Q: The target is a putative PadR family transcriptional regulator from Actinomycetes, and the binder is an antibody Fv.

Target sequence: MADQTWPGDWLRGPLVLAVMRILLDGPTYGYAIGTRLEEAGLGSIKGGTLYPLLSRLDASGLVVTQWEQGEGGPGRKYFELTPEGRADFAARSAQWCEFARLTTTFIGEAGS

Starting design: VH: EVQLVESGGGLVQPGGSLRLSCAASGFTYTIDYVHWVRQAPGKGLEWVAAISRSRGTTYYADSVKGRFTISADTSKNTAYLQMNSLRAEDTAVYYCSRYIPDKNSLVWGQGTLVTVSS VL: DIQMTQSPSSLSASVGDRVTITCRASQDNVYSVAWYQQKPGKAPKLLIYSTDRLQSGVPSRFSGSRSGTDFTLTISSLQPEDFATYYCQQRDGLTYTFGQGTKVEIK

Backbone model:
């Protein structure tokens, strides 16, 4: 499989939607989110990008951090969409998909 | 490895009550999301109820709402399904299951049979 | 309410056959499904999660895919241990919806 590296400017907008899309599948932890993003072809997203994004979603009430307590050891935290987060994703993903469709069509006209 | 063991099934008359238990064992972490799923004889799977232990929220299928109550005892890592006003159509094998956060799927216990019959 | 409609409800097949089972979501907001195998008297066993990801220990002859609202489980070469009932499952928040099941029988 060829390595895919996208311009950082291209990911800025849709990365938050991709993270929320992964969380629609259910609560999960940051490592698993990173793995899912890489498998989706969005590249290797560093923790220095992913965790601040998750923190901002938490601060906005779109995601909550939950703890799974370990027996006698450290727990692990996982992230979950709130009802507000699911509603926000539905609205913003619809807008993004329409924007991407229009942009792709317009750009492709120039290349034909 | 987490194992889920259901208990409390049996024969009960219509209008009666039963309490099912789901104990987790062999776990490294406490279970947060617990589900009950049932299967009537010769029929498919029907989700019944869920609880988020950390958030204290409960969810029910319309077919059981108002009659069944899901709860959890955090000190025992055990969940319960209190079934009241039982009807013949509640006859089923009841499975306890745990949501696996990174797989959007369920790990299942062995099931316990509830029979509602005169 | 989201409904998951499986087809066929049953099928007969021989060892070595390619088997395809489809689960159709009633709404376009179903993004992924899990697939379970169940043998008589046993609890369901996870085969595929997140639409196309193979559960550990499940043979590679099982695969999953999506096209629009249609989700597909494929068994590329049916084996004797694969005669069972198969269910798809989707999640909407903490509520789950199962397909009605597809029984795969020996021809």
């Amino acid at each position: 499989m060829a390595d895919q590296t996208w311009p950082g400017d291209w990911l800025r907008g849709p990365l938050v939607l991709a993270v929320m899309r992964i969380l629609l599948d259910g609560p999960t932890y940051g490592y698993a989110i990173g793995t899912r993003l890489e498998e989706a072809g969005l590249g290797s997203i560093k923790g220095g990008t992913l965790y601040p994004l998750l923190s901002r979603l938490d601060a906005s009430g779109l995601v909550v951090t939950q703890w799974e307590q370990g027996e006698g050891g450290p727990g692990r935290k996982y992230f979950e969409l709130t009802p507000e987060g699911r509603a926000d994703f539905a609205a913003r993903s619809a807008q993004w998909c329409e924007f991407a469709r229009l942009t792709t069509t317009f750009i492709g006209e120039a290349g034909s | 490895e987490v194992q889920l063991v259901e208990s409390g099934g049996g024969l009960v008359q219509p209008g009666g009550s039963l309490r099912l238990s789901c104990a987790a064992s062999g776990f490294t972490y406490t279970i947060d999301y617990v589900h009950w799923v049932r299967q009537a004889p010769g029929k498919g799977l029907e989700w019944v109820a869920a609880i988020s232990r950390s958030r204290g929220t409960t969810y029910y299928a319309d077919s059981v709402k108002g009659r069944f109550t899901i709860s959890a005892d955090t000190s025992k890592n055990t969940a319960y399904l209190q079934m009241n006003s039982l009807r013949a159509e509640d006859t089923a094998v009841y499975y306890c299951s745990r949501y696996i956060p990174d797989k959007n799927s369920l790990v299942w216990g062995q099931g316990t049979l509830v029979t509602v019959s005169s | 309410d989201i409904q998951m409609t499986q087809s066929p409800s049953s099928l007969s097949a021989s060892v070595g056959d390619r088997v395809t089972i489809t689960c159709r979501a009633s709404q376009d907001n179903v993004y992924s499904v899990a697939w379970y195998q169940q043998k008589p008297g046993k609890a369901p066993k996870l085969l595929i999660y997140s639409t196309d990801r193979l559960q550990s220990g499940v043979p590679s002859r099982f695969s999953g895919s999506r096209s629009g609202t249609d989700f597909t489980l494929t068994i590329s070469s049916l084996q004797p241990e694969d005669f069972a009932t198969y269910y798809c499952q989707q999640r909407d928040g903490l509520t789950y919806t199962f397909g009605q099941g597809t029984k795969v029988e020996i021809k």

How does this design sit on the target?

A: All structures and outcomes here are computed predictions, untested by experiment. Numbering is sequential along each chain.

Heavy-chain CDR-H1 runs beside target Q69 to E71, pairing backbone to backbone, and joins CDR-H2 in covering the strand residues Q66, Y78 and E80. CDR-H3 rests on the target stretch from D25 to Y29. The light chain meets charged helical residues of the target, including R21, D25, R36 and E39.

Q: Should I expect heavy-chain D102W to leave binding intact, or change it?

A: Expect a large change for the worse. The CDR-H3 aspartate lies against target Y29, whereas with tryptophan the antibody has no reliable placement. The site may not accommodate so large a ring, or may need the negative charge.

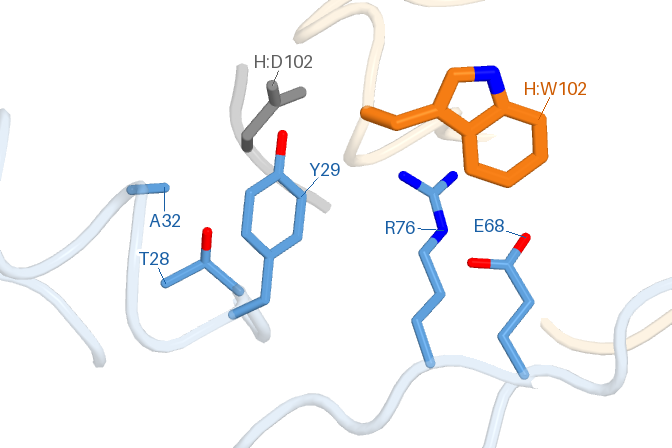
Heavy-chain D102W is overlaid on the parent pose near target Y29, E68 and R76, with the old side chain gray, the new one orange and target residues blue. Dashes in these pictures mark polar contacts in a single prediction; the description keeps to bonds found in a majority of the models.

Q: Does heavy-chain D32I strengthen the hold on the target?

A: No, predicted binding gets weaker. This CDR-H1 aspartate hydrogen-bonds to target Y78, which an isoleucine side chain cannot do. Losing that bond is a plausible cause, though the variant's pose is too uncertain to inspect.

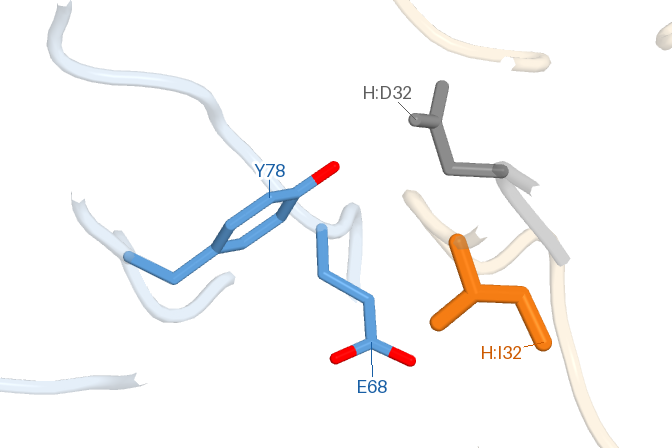
Heavy-chain D32I is overlaid on the parent pose beside target E68 and Y78.

Q: Does heavy-chain T30R reduce how well the binder holds on?

A: Yes, the predicted hold is greatly reduced. The CDR-H1 threonine shares a backbone hydrogen bond with target Q69, and the arginine variant finds no convincing pose. Arginine has the same backbone groups, so that contact alone does not explain the drop.

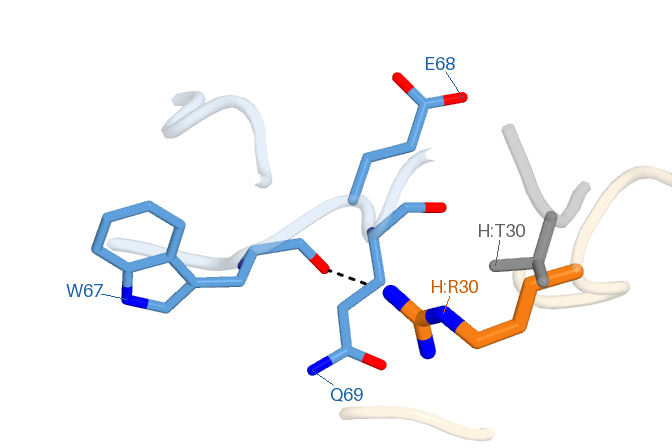
Heavy-chain T30R is shown with target W67, E68 and Q69.

Q: Describe the change in predicted affinity from light-chain R53Y.

A: Predicted affinity falls. This CDR-L2 arginine lies against target R36, despite their like charges, and forms a salt bridge with target E39. Tyrosine yields no dependable pose, which suggests that the bridge is worth more than relief from the repulsion.

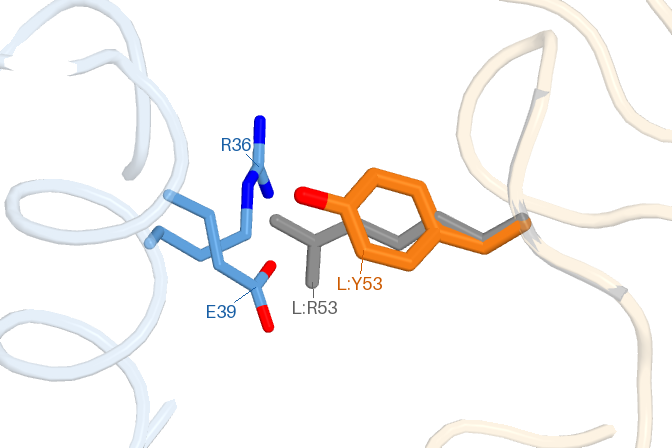
Light-chain R53Y is overlaid on the parent pose near target R36 and E39.

Q: Rate light-chain G93S as positive, negative or null for affinity.

A: Strongly negative, by prediction. The CDR-L3 glycine only grazes target R86, yet with serine the binding mode becomes uncertain. Glycine allows backbone angles that other residues disfavor, so the loop's shape may depend on it.

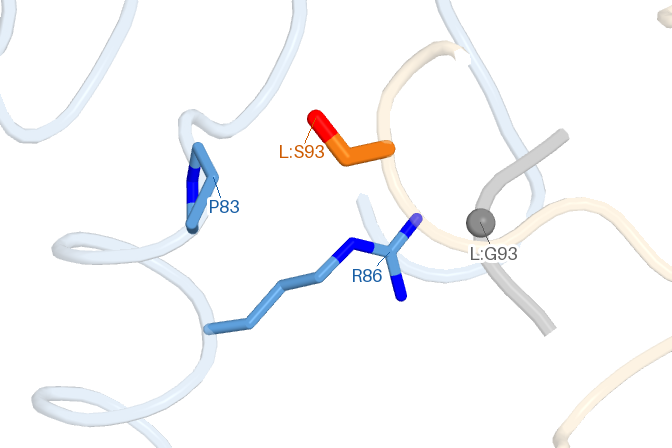
Light-chain G93S is shown with target P83 and R86.

Q: Should I expect light-chain Y49W to preserve binding, or change it?

A: Expect a large change for the better. The framework tyrosine has no consistent target contact, while tryptophan just reaches target R36. Elsewhere, light-chain S50 gains a hydrogen bond to R36 and light-chain D92 a salt bridge with target R86, although heavy-chain T30 loses its backbone bond to target Q69. Since the ring touches so little, the benefit may come from resettling the interface. This variant becomes the parent sequence.

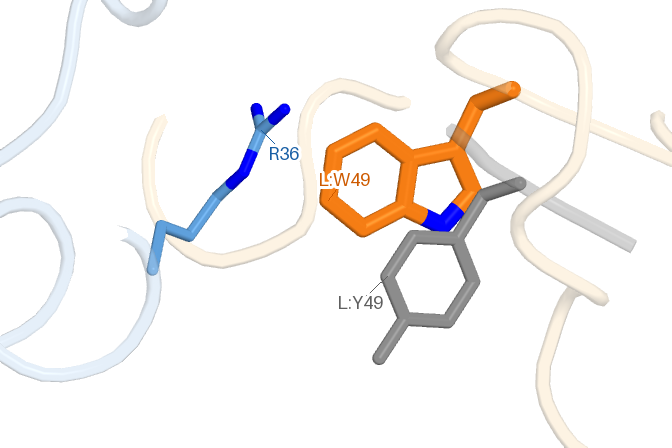
Light-chain Y49W is shown beside target R36.

Q: Does heavy-chain N104F strengthen the hold?

A: Yes, it strengthens predicted binding. In the current parent, this CDR-H3 asparagine only brushes target D25. Phenylalanine settles against target I22, D25, G26 and T28, so its flat, nonpolar ring probably fills space that was poorly used. The backbone of heavy-chain P101 also gains a hydrogen bond to target T28, while heavy-chain D102 loses a salt bridge that it makes with target R76 in the parent. The substitution is carried forward.

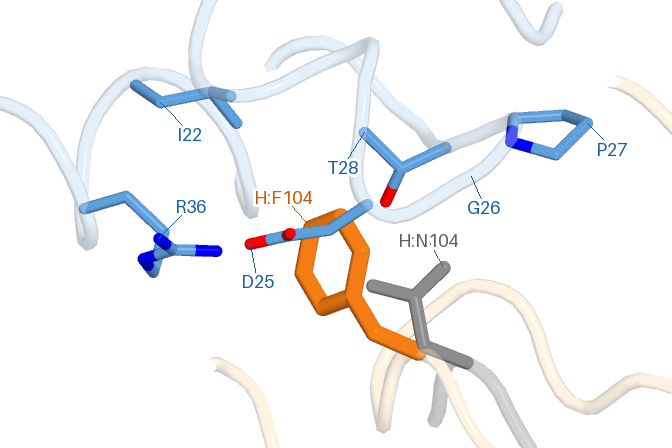
Heavy-chain N104F is shown among target I22, D25, G26, T28 and R36.

Q: Does heavy-chain T30K loosen the binder's hold?

A: No, the predicted hold becomes firmer. Threonine now only skims target E68 and Q69, and lysine restores the backbone hydrogen bond to Q69. A positive charge may suit this acidic stretch, but cannot be the whole explanation, because arginine does badly here in the starting design. Either side-chain shape or the changed parent could account for the difference. T30K joins the parent sequence.

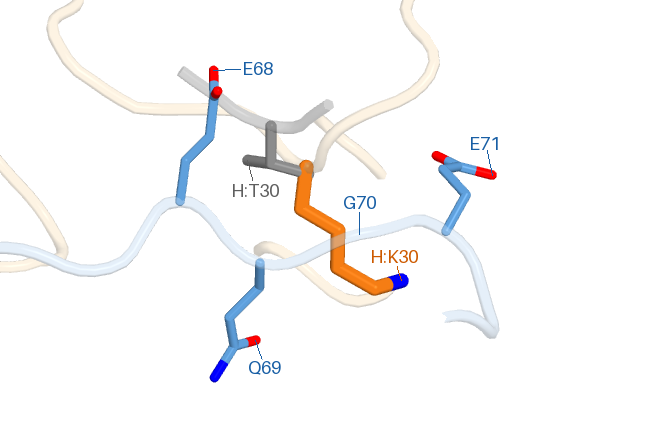
Heavy-chain T30K is shown alongside target E68, Q69, G70 and E71.

Q: What happens to predicted affinity with heavy-chain R55W?

A: Predicted affinity falls. In the parent, this CDR-H2 arginine rests on target V64 and Q66. Tryptophan keeps both contacts and adds packing and a hydrogen bond with target E80. The contacts therefore do not explain the loss, although removing a positive charge near E80 may contribute.

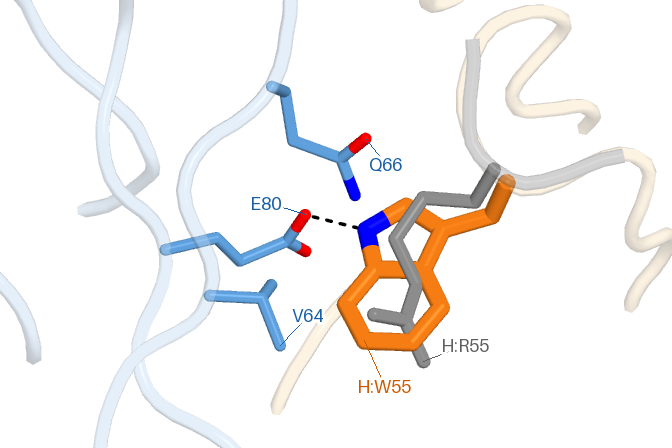
Heavy-chain R55W is shown with target V64, Q66 and E80.

Q: Is heavy-chain Y99G positive, negative or null for affinity?

A: Negative, with a large predicted loss. The CDR-H3 tyrosine covers target G26 and P27 and hydrogen-bonds to the P27 backbone. Glycine leaves no trustworthy pose, probably because it removes both ring and hydroxyl, and it may also loosen the loop.

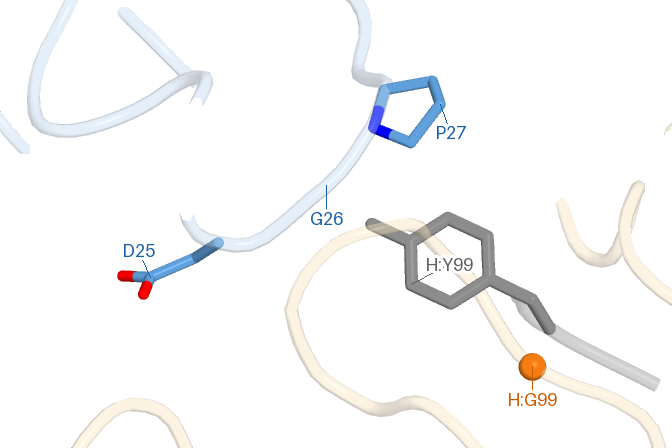
Heavy-chain Y99G is overlaid on the parent pose by target D25, G26 and P27.

Q: Should I expect heavy-chain Y99Q to leave binding intact, or change it?

A: Expect it to get much worse. Again, no credible pose replaces the tyrosine's fit on target G26 and P27. Glutamine can donate a hydrogen bond, so the two variants together suggest a need for tyrosine's shape and reach. Aromatic rings generally sit well against proline and the exposed backbone at glycine.

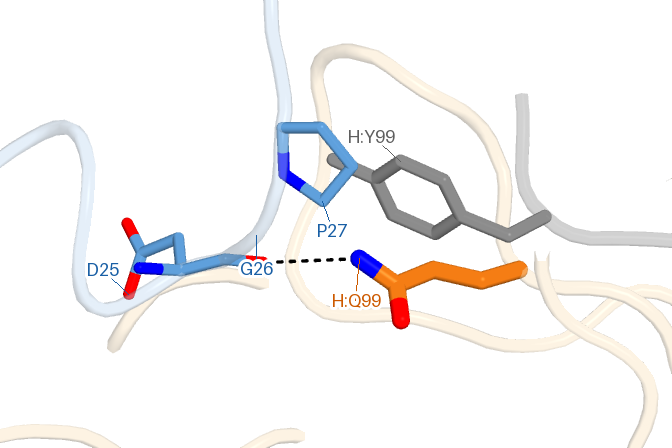
Heavy-chain Y99Q is shown with target D25, G26 and P27.

Q: Does heavy-chain D102M strengthen binding?

A: No, predicted binding gets far weaker. The aspartate now lies against target Y29 and Y31 and hydrogen-bonds to the latter, while methionine retains only the Y29 contact. Taken with the tryptophan result, this suggests that the site prefers a short, acidic side chain to a larger, hydrophobic one.

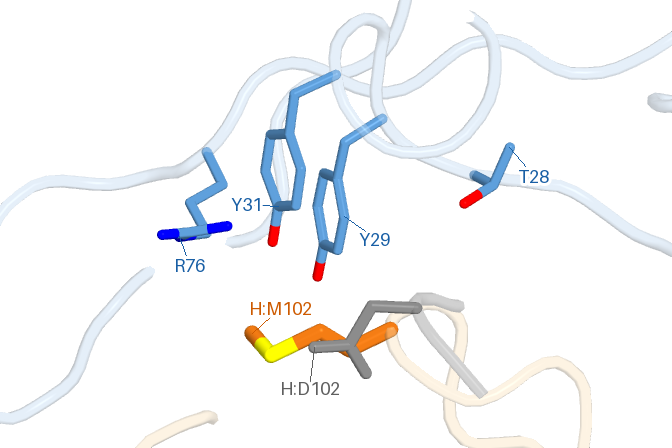
Heavy-chain D102M is shown among target T28, Y29, Y31 and R76.

Q: Does light-chain D92Y reduce the hold on the target?

A: No, the predicted hold is about the same. This CDR-L3 position trades a salt bridge with target R86 for packing against it. Meanwhile, heavy-chain D102 loses its hydrogen bond and packing with target Y31, and light-chain R91 comes away from target G26. The ring's contact may offset those losses, but the parent sequence keeps aspartate.

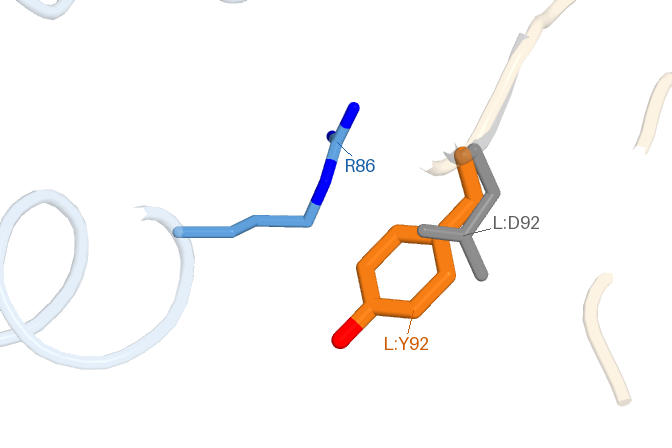
Light-chain D92Y is shown beside target R86.

Q: Describe the change in predicted affinity from heavy-chain Y33N.

A: Predicted affinity drops. The CDR-H1 tyrosine presses against target P27 and Y78 and hydrogen-bonds to Y78 and E80. Asparagine makes only glancing contact with P27 and Y78. Though polar, it seems too short to link the target's loop and strand.

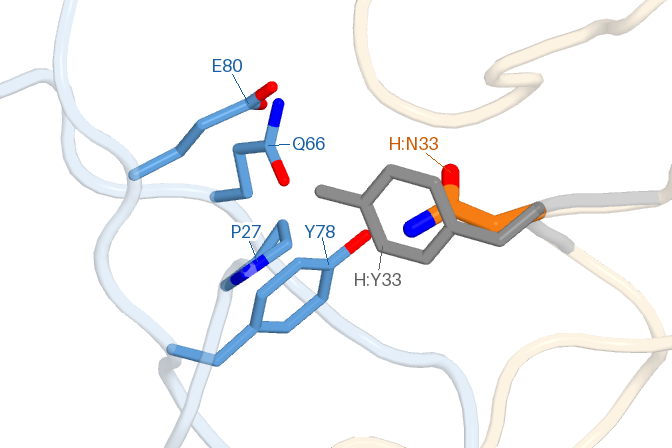
Heavy-chain Y33N is shown with target P27, Q66, Y78 and E80.

Q: Rate heavy-chain Y29R as positive, negative or null for affinity.

A: Most likely null, by prediction. This CDR-H1 tyrosine nestles against target E68, G70, G75 and R76, hydrogen-bonding to R76. Arginine packs against E68 and forms a salt bridge with it, but brings like charge near R76. Light-chain S32 gains packing on target D25 and light-chain S50 a hydrogen bond to target R21, while light-chain R91 loses contact with target G26. These changes appear to cancel, and the parent sequence stays.

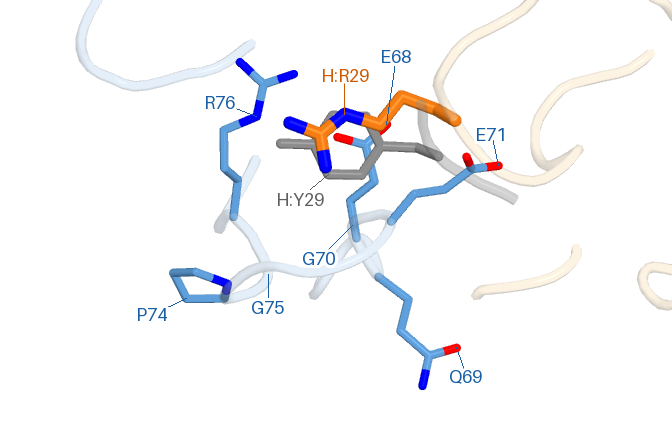
Heavy-chain Y29R is shown among target E68, G70, G75 and R76.

Q: Which design comes out best overall?

A: The one combining light-chain Y49W with heavy-chain N104F and T30K. Its interface is modelled with confidence, and its predicted binding is far better than the starting design's.

Final design: VH: EVQLVESGGGLVQPGGSLRLSCAASGFTYKIDYVHWVRQAPGKGLEWVAAISRSRGTTYYADSVKGRFTISADTSKNTAYLQMNSLRAEDTAVYYCSRYIPDKFSLVWGQGTLVTVSS VL: DIQMTQSPSSLSASVGDRVTITCRASQDNVYSVAWYQQKPGKAPKLLIWSTDRLQSGVPSRFSGSRSGTDFTLTISSLQPEDFATYYCQQRDGLTYTFGQGTKVEIK

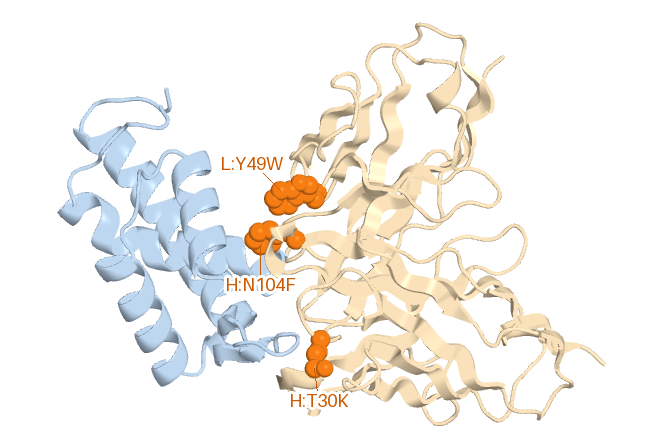
The whole complex is shown with the target pale blue, the binder pale orange and the substituted side chains as orange spheres.

Q: What does this target want from a binder?

A: The predictions favor aromatic rings around the target's G26 to T28 loop and nearby R36: heavy-chain Y33, Y99 and F104, with light-chain W49. They also favor heavy-chain D32 and D102 as short hydrogen-bond partners for target Y78 and Y31, heavy-chain K30 pairing its backbone with target Q69, and light-chain R53 opposite target E39. Heavy-chain position 29 accepts tyrosine or arginine, and light-chain position 92 aspartate or tyrosine.

They disfavor shrinking heavy-chain Y33 or Y99, making either of those heavy-chain aspartates hydrophobic, and replacing light-chain G93 with serine. Arginine at heavy-chain position 30 fares poorly, at least in the starting design. Nor do rings help everywhere: at light-chain R53 and heavy-chain R55, both near target glutamates, the predictions prefer to keep arginine.